Engineer: The target is a pyridoxamine 5'-phosphate oxidase N-terminal domain-containing protein from Halobacteria.

Its sequence is: MSISPDAEEFIRDAKLMAHLATSIHDRPHVAPVWYTYDDGALFVLTGGKKLANIEQNPRVAISIEKNTDGDAEWMITLLGRATIHTESERINDAARKIFVKYLGSDKEAWPEYYRQSLTDEPPNTLIEIEIASATTMQF

The starting minibinder is: MDKKKLVKILKAEAKKSKHKKLFYLFIDVVKAMIAGDKKKKEKAIKIFLKELEKLSGQDLSGINPEDVEDDMDFLPEMLLYIFLYVEAKSQ

The two are predicted to dock like this:
């Protein structure tokens, strides 16, 4: 599935909360995540119930929405398939990219929680979400 | 997640923040989880979420304090809200 250049730019550049939907046995779960985008995939650090669900069911959805004063400007829903990565160097490489996007390029200014997470035993797992379909609404 | 280490980190963040009350309310949540005190945890979460909604402008009313079970979900998720909607906004 190809994504339009405008939608791809929005997904890549938007410093917004994404909402990740996972499920197991008809039981849905939705939670906030930070992400980066590269070449048709989203990269998310996660754990807990999100990770447990993905381990059993790799089908996921993501919603990202930009609003100004309550008026929607962009609304994107993505359906995808998650792959779990457990290698610490790969997790840390993804973490650095996510943190630069959301926390800025000055790593010394990052909250200690995120700076300390870059270890040979990272606290979170990396999820790569290959986008299967995208629905965009621009207002 | 090591909750005692998180408390230490949050205290350090509070010293640097304009929103010290929010961080100490979150510390209260983490300490109640360490103690295993269900009623104290629910009360601390309720108070923390009210302050976080006020500062972040995000509607968190869908989070029921009684249903918060796993620190692998709630604690890291709240940090995303704090740093995206409260601390980044005050820069």
């Amino acid at each position: 599935m190809s994504i339009s250049p405008d939608a791809e730019e929005f997904i890549r550049d938007a410093k917004l909360m994404a909402h990740l939907a996972t499920s197991i046995h008809d039981r849905p779960h939705v939670a906030p995540v930070w992400y980066t985008y590269d070449d048709g995939a989203l990269f998310v650090l996660t754990g807990g119930k999100k990770l447990a669900n993905i381990e059993q069911n790799p089908r996921v959805a993501i919603s990202i929405e930009k609003n100004t004063d309550g008026d929607a400007e962009w609304m994107i829903t993505l359906l995808g398939r998650a792959t779990i990565h457990t290698e610490s160097e790969r997790i840390n490489d993804a973490a650095r990219k996510i943190f630069v996007k959301y926390l800025g390029s000055d790593k010394e200014a990052w909250p200690e929680y995120y700076r300390q997470s870059l270890t040979d035993e990272p606290p979170n797992t990396l999820i790569e979400i290959e986008i299967a379909s995208a629905t965009t609404m621009q207002f | 997640m090591d909750k005692k280490k998180l408390v230490k980190i949050l205290k350090a963040e509070a010293k640097k923040s304009k929103h010290k009350k929010l961080f100490y309310l979150f510390i209260d949540v983490v300490k109640a989880m360490i103690a295993g005190d269900k009623k104290k945890k629910e009360k601390a979460i309720k108070i923390f979420l009210k302050e976080l909604e006020k500062l972040s402008g995000q509607d968190l009313s869908g989070i029921n304090p009684e249903d918060v079970e796993d620190d692998m979900d709630f604690l890291p998720e709240m940090l995303l809200y704090i740093f995206l909607y409260v601390e980044a906004k005050s820069q």

Analyst: Every structure and outcome here is a computed prediction, with no lab measurement behind it.

Engineer: In the first trial, do E69D and L80N reduce binding to the target?

Analyst: No, they increase predicted binding, and both enter the working design. In the binder's fourth helix, L80 lies against target M17, V33 and W34. Asparagine keeps the W34 contact and hydrogen bonds to target Y114 through side chain and backbone. Binder L79 also gains a backbone bond to Y114, and binder L84 reaches target K15. Loop position 69 has no lasting contact either way, so N80 is the likelier contributor, though it isn't tested alone.

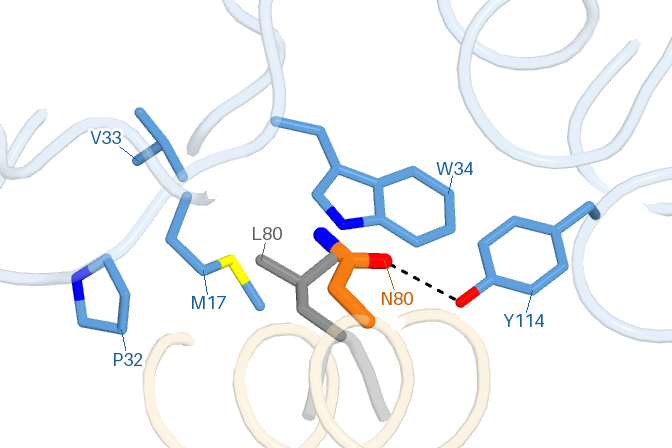
L80N is shown near target M17, W34 and Y114, with the old side chain gray, the new one orange and target residues blue. Here and below, any dashes link polar atoms that lie close in one sampled model; the text counts only contacts that most of the models share.

Engineer: Is the variant with E13D, D73N, L79V and L84Y predicted to improve on the working design?

Analyst: No, it is roughly equal and isn't kept. Binder D13 adds a hydrogen bond to the backbone of target Y113, and binder V79 still rests against that residue. However, binder N73 loses the salt bridge to target K50, and binder Y84 retains only target M17 and W34 from leucine's broader patch. Gains and losses may cancel.

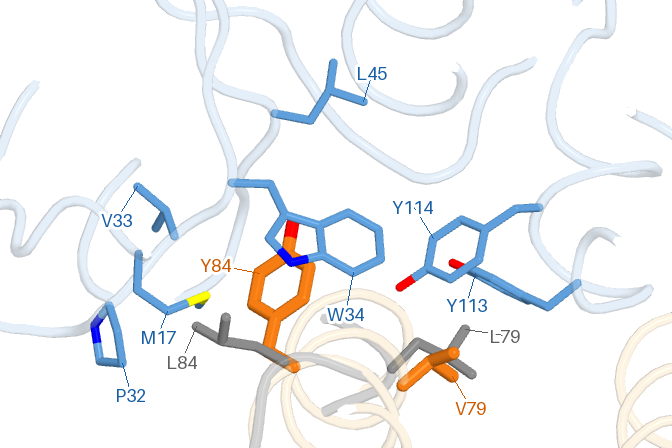
L84Y and L79V appear near target M17, W34 and Y113, with the old binder laid onto the new pose.

Engineer: Do D73E and Y85M reduce the binder's affinity?

Analyst: Yes, they reduce predicted affinity. Binder D73 sits against target G48, bonds to the K49 backbone and pairs with K50. The longer glutamate keeps the salt bridge but trades the rest for a hydrogen bond to target H29. Binder position 85 also loses its contact with target M17, so either mutation could be responsible.

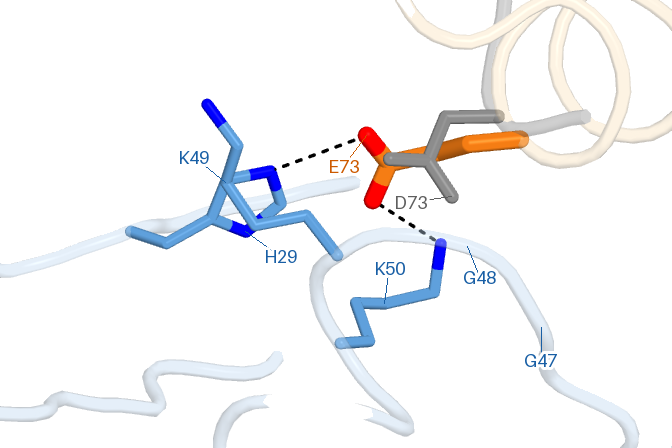
D73E is shown with target H29, G48, K49 and K50.

Engineer: True or false: E77F with L79E would cost some binding.

Analyst: True, the predicted loss is large, and the binder can't be placed reliably. Beforehand, binder E77 touches target P32 and pairs with K50, while binder L79 leans on target Y113. A bulky ring replacing a polar group, or a charge replacing a hydrophobic contact, could each be disruptive.

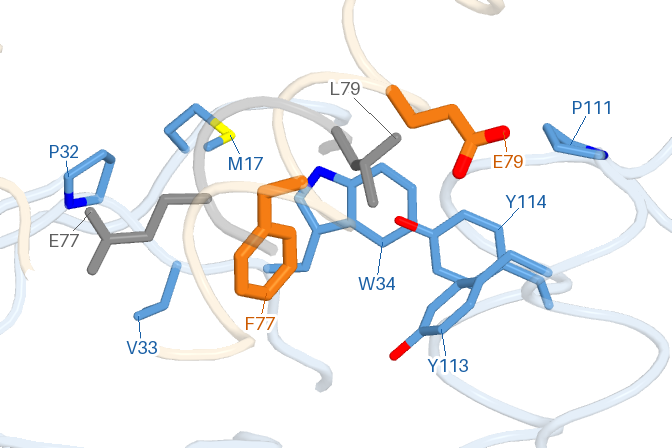
E77F and L79E are drawn with target P32, Y113 and Y114.

Engineer: What happens to affinity when L6I and F83Y are introduced?

Analyst: Predicted affinity holds steady, and the working design stays unchanged. Binder L6 only grazes target Y113, so isoleucine has little contact to lose. Binder Y83 keeps phenylalanine's packing against target P111 and Y114 and adds W34, suggesting that either ring fits.

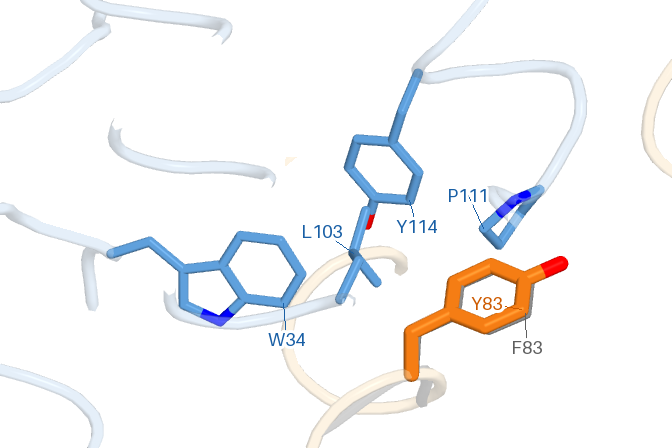
F83Y is shown among target W34, P111 and Y114.

Engineer: Could F83I weaken the interaction?

Analyst: Yes, it is predicted to weaken it. Isoleucine touches target W34 and Y114 but misses P111. Binder L79 also swaps its backbone bond to target Y114 for packing, and binder L84 loses target W34. A flat ring probably fills this site better than a shorter, branched chain.

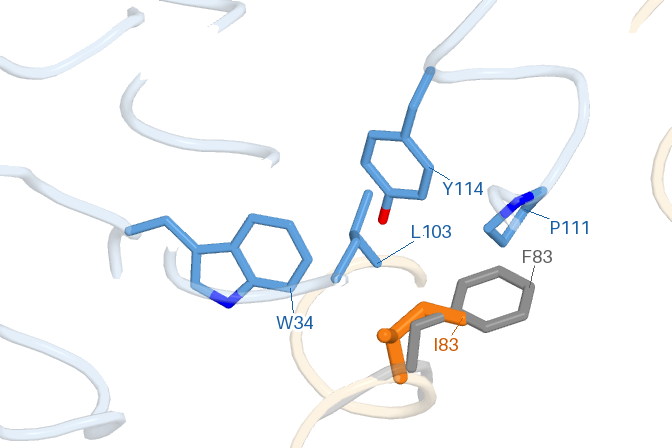
F83I is shown among target W34, P111 and Y114.

Engineer: Do E13H, D73K, E77D and L84F reduce binding?

Analyst: Yes, predicted binding drops sharply, leaving no trustworthy complex to inspect. D73K puts a positive charge where the binder pairs with target K50, so repulsion is plausible. The other mutations also alter contacting residues, though, and the blame can't be divided.

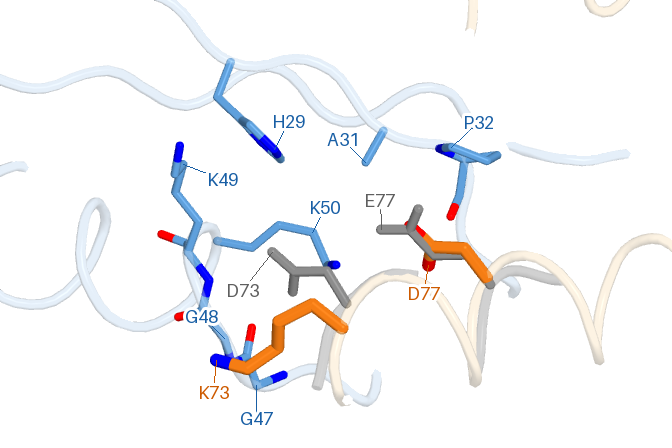
D73K and E77D appear near target P32, K49 and K50, with the variant laid onto the earlier design's pose.

Engineer: Is E77Q with Y85H predicted to be an improvement?

Analyst: No, it is a large step backward, with no dependable bound arrangement. The pair removes the charge facing target K50 and changes the ring against target M17. This trial can't separate those effects.

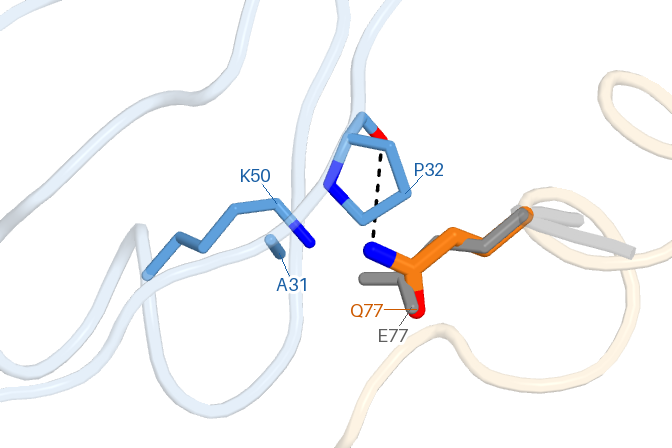
E77Q is drawn beside target A31, P32 and K50.

Engineer: Do E13M, E77D, N80E and F83L reduce affinity?

Analyst: Yes, predicted affinity falls steeply, and the binder's placement becomes uncertain. The mutations replace side chains that hydrogen bond to target Y114 and the E112 backbone, shorten the acid facing target K50, and remove the ring against target P111. Any of these might contribute.

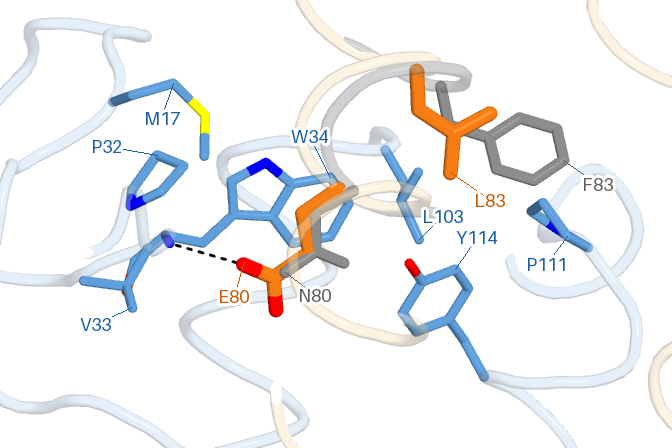
N80E and F83L are shown with target W34, P111 and Y114.

Engineer: True or false: D73L would cost some binding.

Analyst: True, predicted binding declines. Leucine only brushes target H29, T46, G47 and K50, and its side chain can form neither aspartate's salt bridge nor its hydrogen bond. Given the earlier variants, a short polar residue seems best suited to the exposed backbone around this glycine loop.

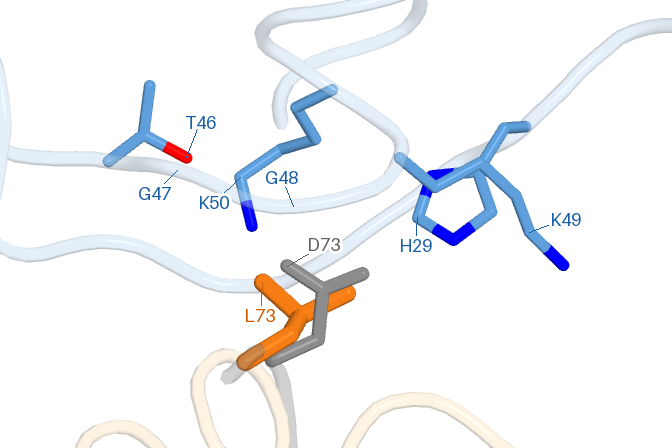
D73L is drawn near target H29, T46, G47 and K50.

Engineer: What happens to affinity with E77V and Y81W?

Analyst: Predicted affinity falls a long way. Binder V77 still touches target P32 but loses the K50 salt bridge, while binder W81 keeps target M17 and adds P32. Lost polarity or added bulk may outweigh that extra packing.

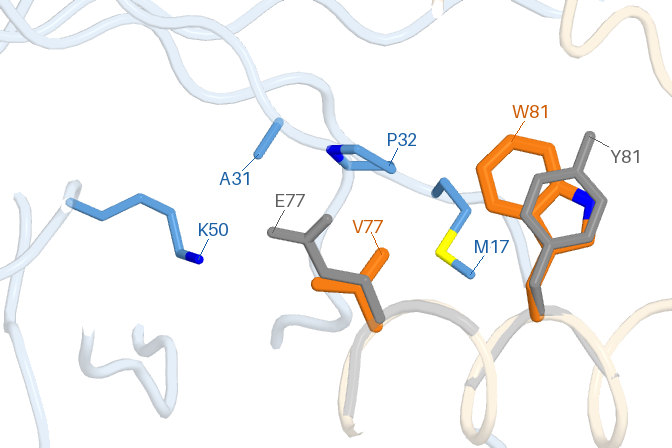
E77V and Y81W are shown with target M17, P32 and K50.

Engineer: Could N80V weaken the interaction?

Analyst: Yes, it is expected to weaken it greatly, and no credible docking emerges. Valine can't make asparagine's side-chain hydrogen bond to target Y114. Together with the first trial, this suggests the position favors a polar partner over a hydrophobic one, despite the aromatic surroundings.

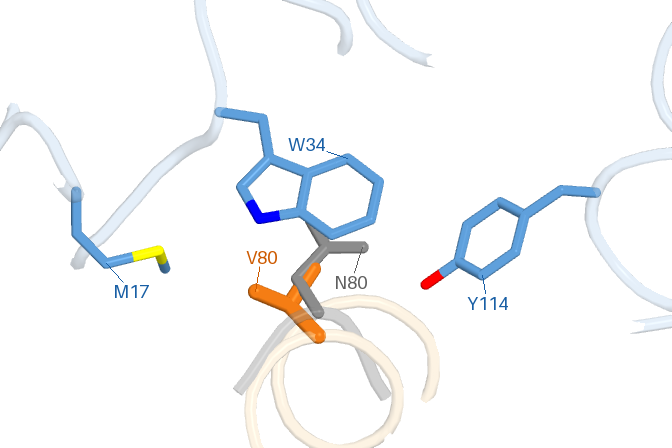
N80V is drawn with target M17, W34 and Y114.

Engineer: Does P76Q reduce binding?

Analyst: No, it increases predicted binding and joins the working design. Binder P76 only skims target Y113, whereas glutamine hydrogen bonds to both Y113 and N124. Binder Y85 also gains a bond to the backbone of target M17. The new bonds probably help, and removing proline may steady the fourth helix.

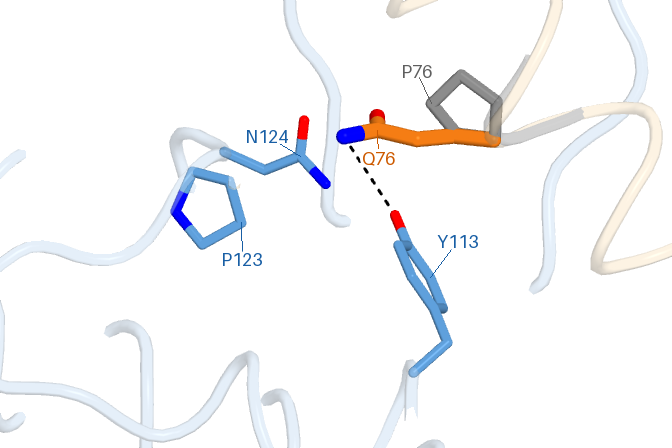
P76Q is shown beside target Y113, P123 and N124.

Engineer: Is E77Q alone predicted to improve on this working design?

Analyst: No, it is roughly equal and isn't adopted. Glutamine gives up the salt bridge and makes only glancing contact with target A31, P32 and K50. Binder Q76 and Y85 lose their bonds to target Y113 and M17, while binder D73 gains contact with target G47. The charge at 77 therefore looks dispensable here. That casts suspicion on Y85H in the earlier pair, although that design lacks Q76.

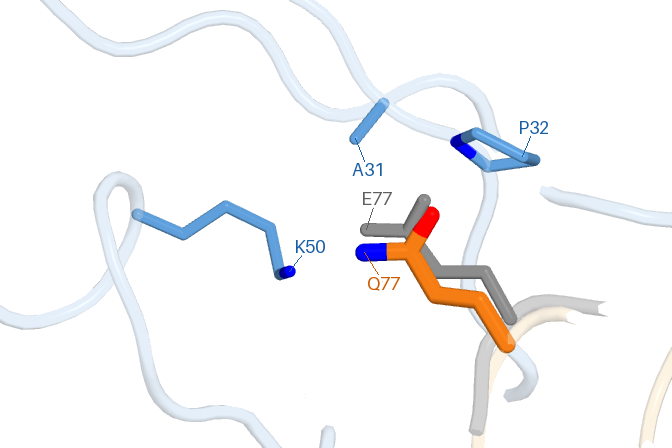
E77Q is shown with target A31, P32 and K50.

Engineer: Does L84Y reduce affinity?

Analyst: Yes, it greatly reduces predicted affinity. Binder L84 nestles among target K15, L16, M17, W34 and Y102. Tyrosine bonds to the K15 backbone but loses L16 and M17, and binder Y85 loses its bond to M17. Leucine probably fits this largely hydrophobic patch better. The second trial tolerates L84Y alongside other mutations, so its cost apparently depends on the rest of the binder.

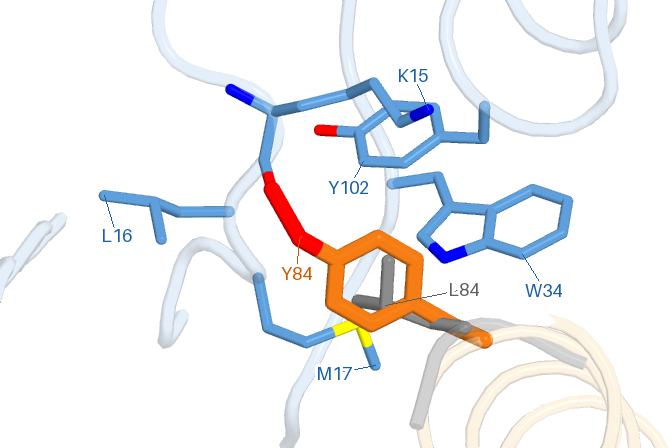
L84Y is drawn among target K15, L16, M17, W34 and Y102.

Engineer: True or false: F23Y, D70N, E77Q and A88P would cost some binding.

Analyst: False, predicted binding improves, and all four are kept. Binder N70 settles against target G48, which aspartate only brushes. Binder D69 exchanges a salt bridge with target K49 for a bond to its backbone, and binder D73 shifts from target G48 to G47, bonding to that backbone. Binder Q77 again touches lightly, binder E13 loses target P111, and binder positions 23 and 88 make no lasting contact. The loop adjustment may explain the gain, but no single mutation can be credited.

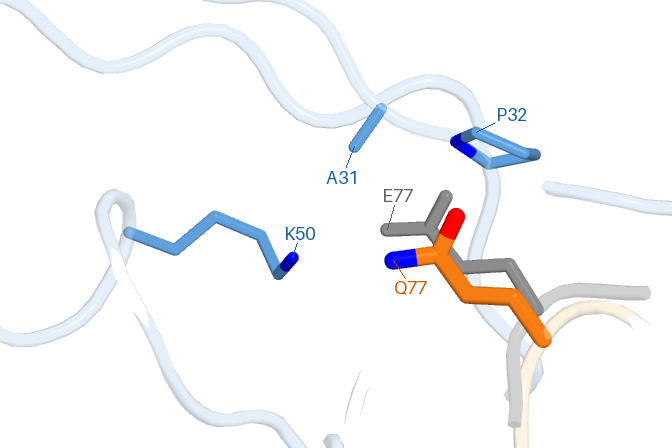
E77Q appears near target A31, P32 and K50.

Engineer: Which design comes out best overall?

Analyst: The one carrying F23Y, E69D, D70N, P76Q, E77Q, L80N and A88P. It is predicted to bind far better than the start, with a confidently modelled interface.

Its sequence is: MDKKKLVKILKAEAKKSKHKKLYYLFIDVVKAMIAGDKKKKEKAIKIFLKELEKLSGQDLSGINPEDVDNDMDFLQQMLNYIFLYVEPKSQ

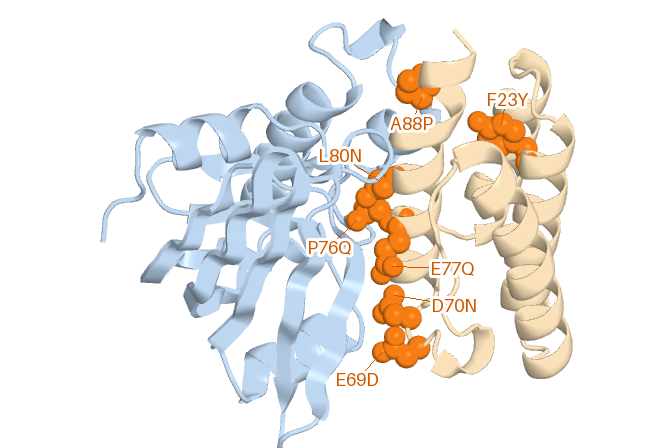
The whole final complex shows the target in pale blue and the binder in pale orange, with side chains that differ from the start as orange spheres.

Engineer: What does this target want from a binder?

Analyst: The predictions favor a fourth helix that combines hydrogen bonding with well-fitted packing. On the polar side, they favor glutamine at binder 76 for target Y113 and N124, asparagine at 80 for target Y114, and a short polar residue at 73, preferably aspartate, near target G47 and K50. For packing, they favor an aromatic ring at binder 83 against target P111 and Y114, and leucine at 84 against the patch around target M17 and W34. Binder L79, Y81 and Y85 add support, though none is tested alone, and 77 accepts glutamate or, with Q76 present, glutamine.

The predictions argue against leucine at 73, proline at 76, valine at 80, isoleucine at 83 and tyrosine alone at 84. Combined mutations also suggest caution with a positive charge at 73 or a hydrophobic residue at 77.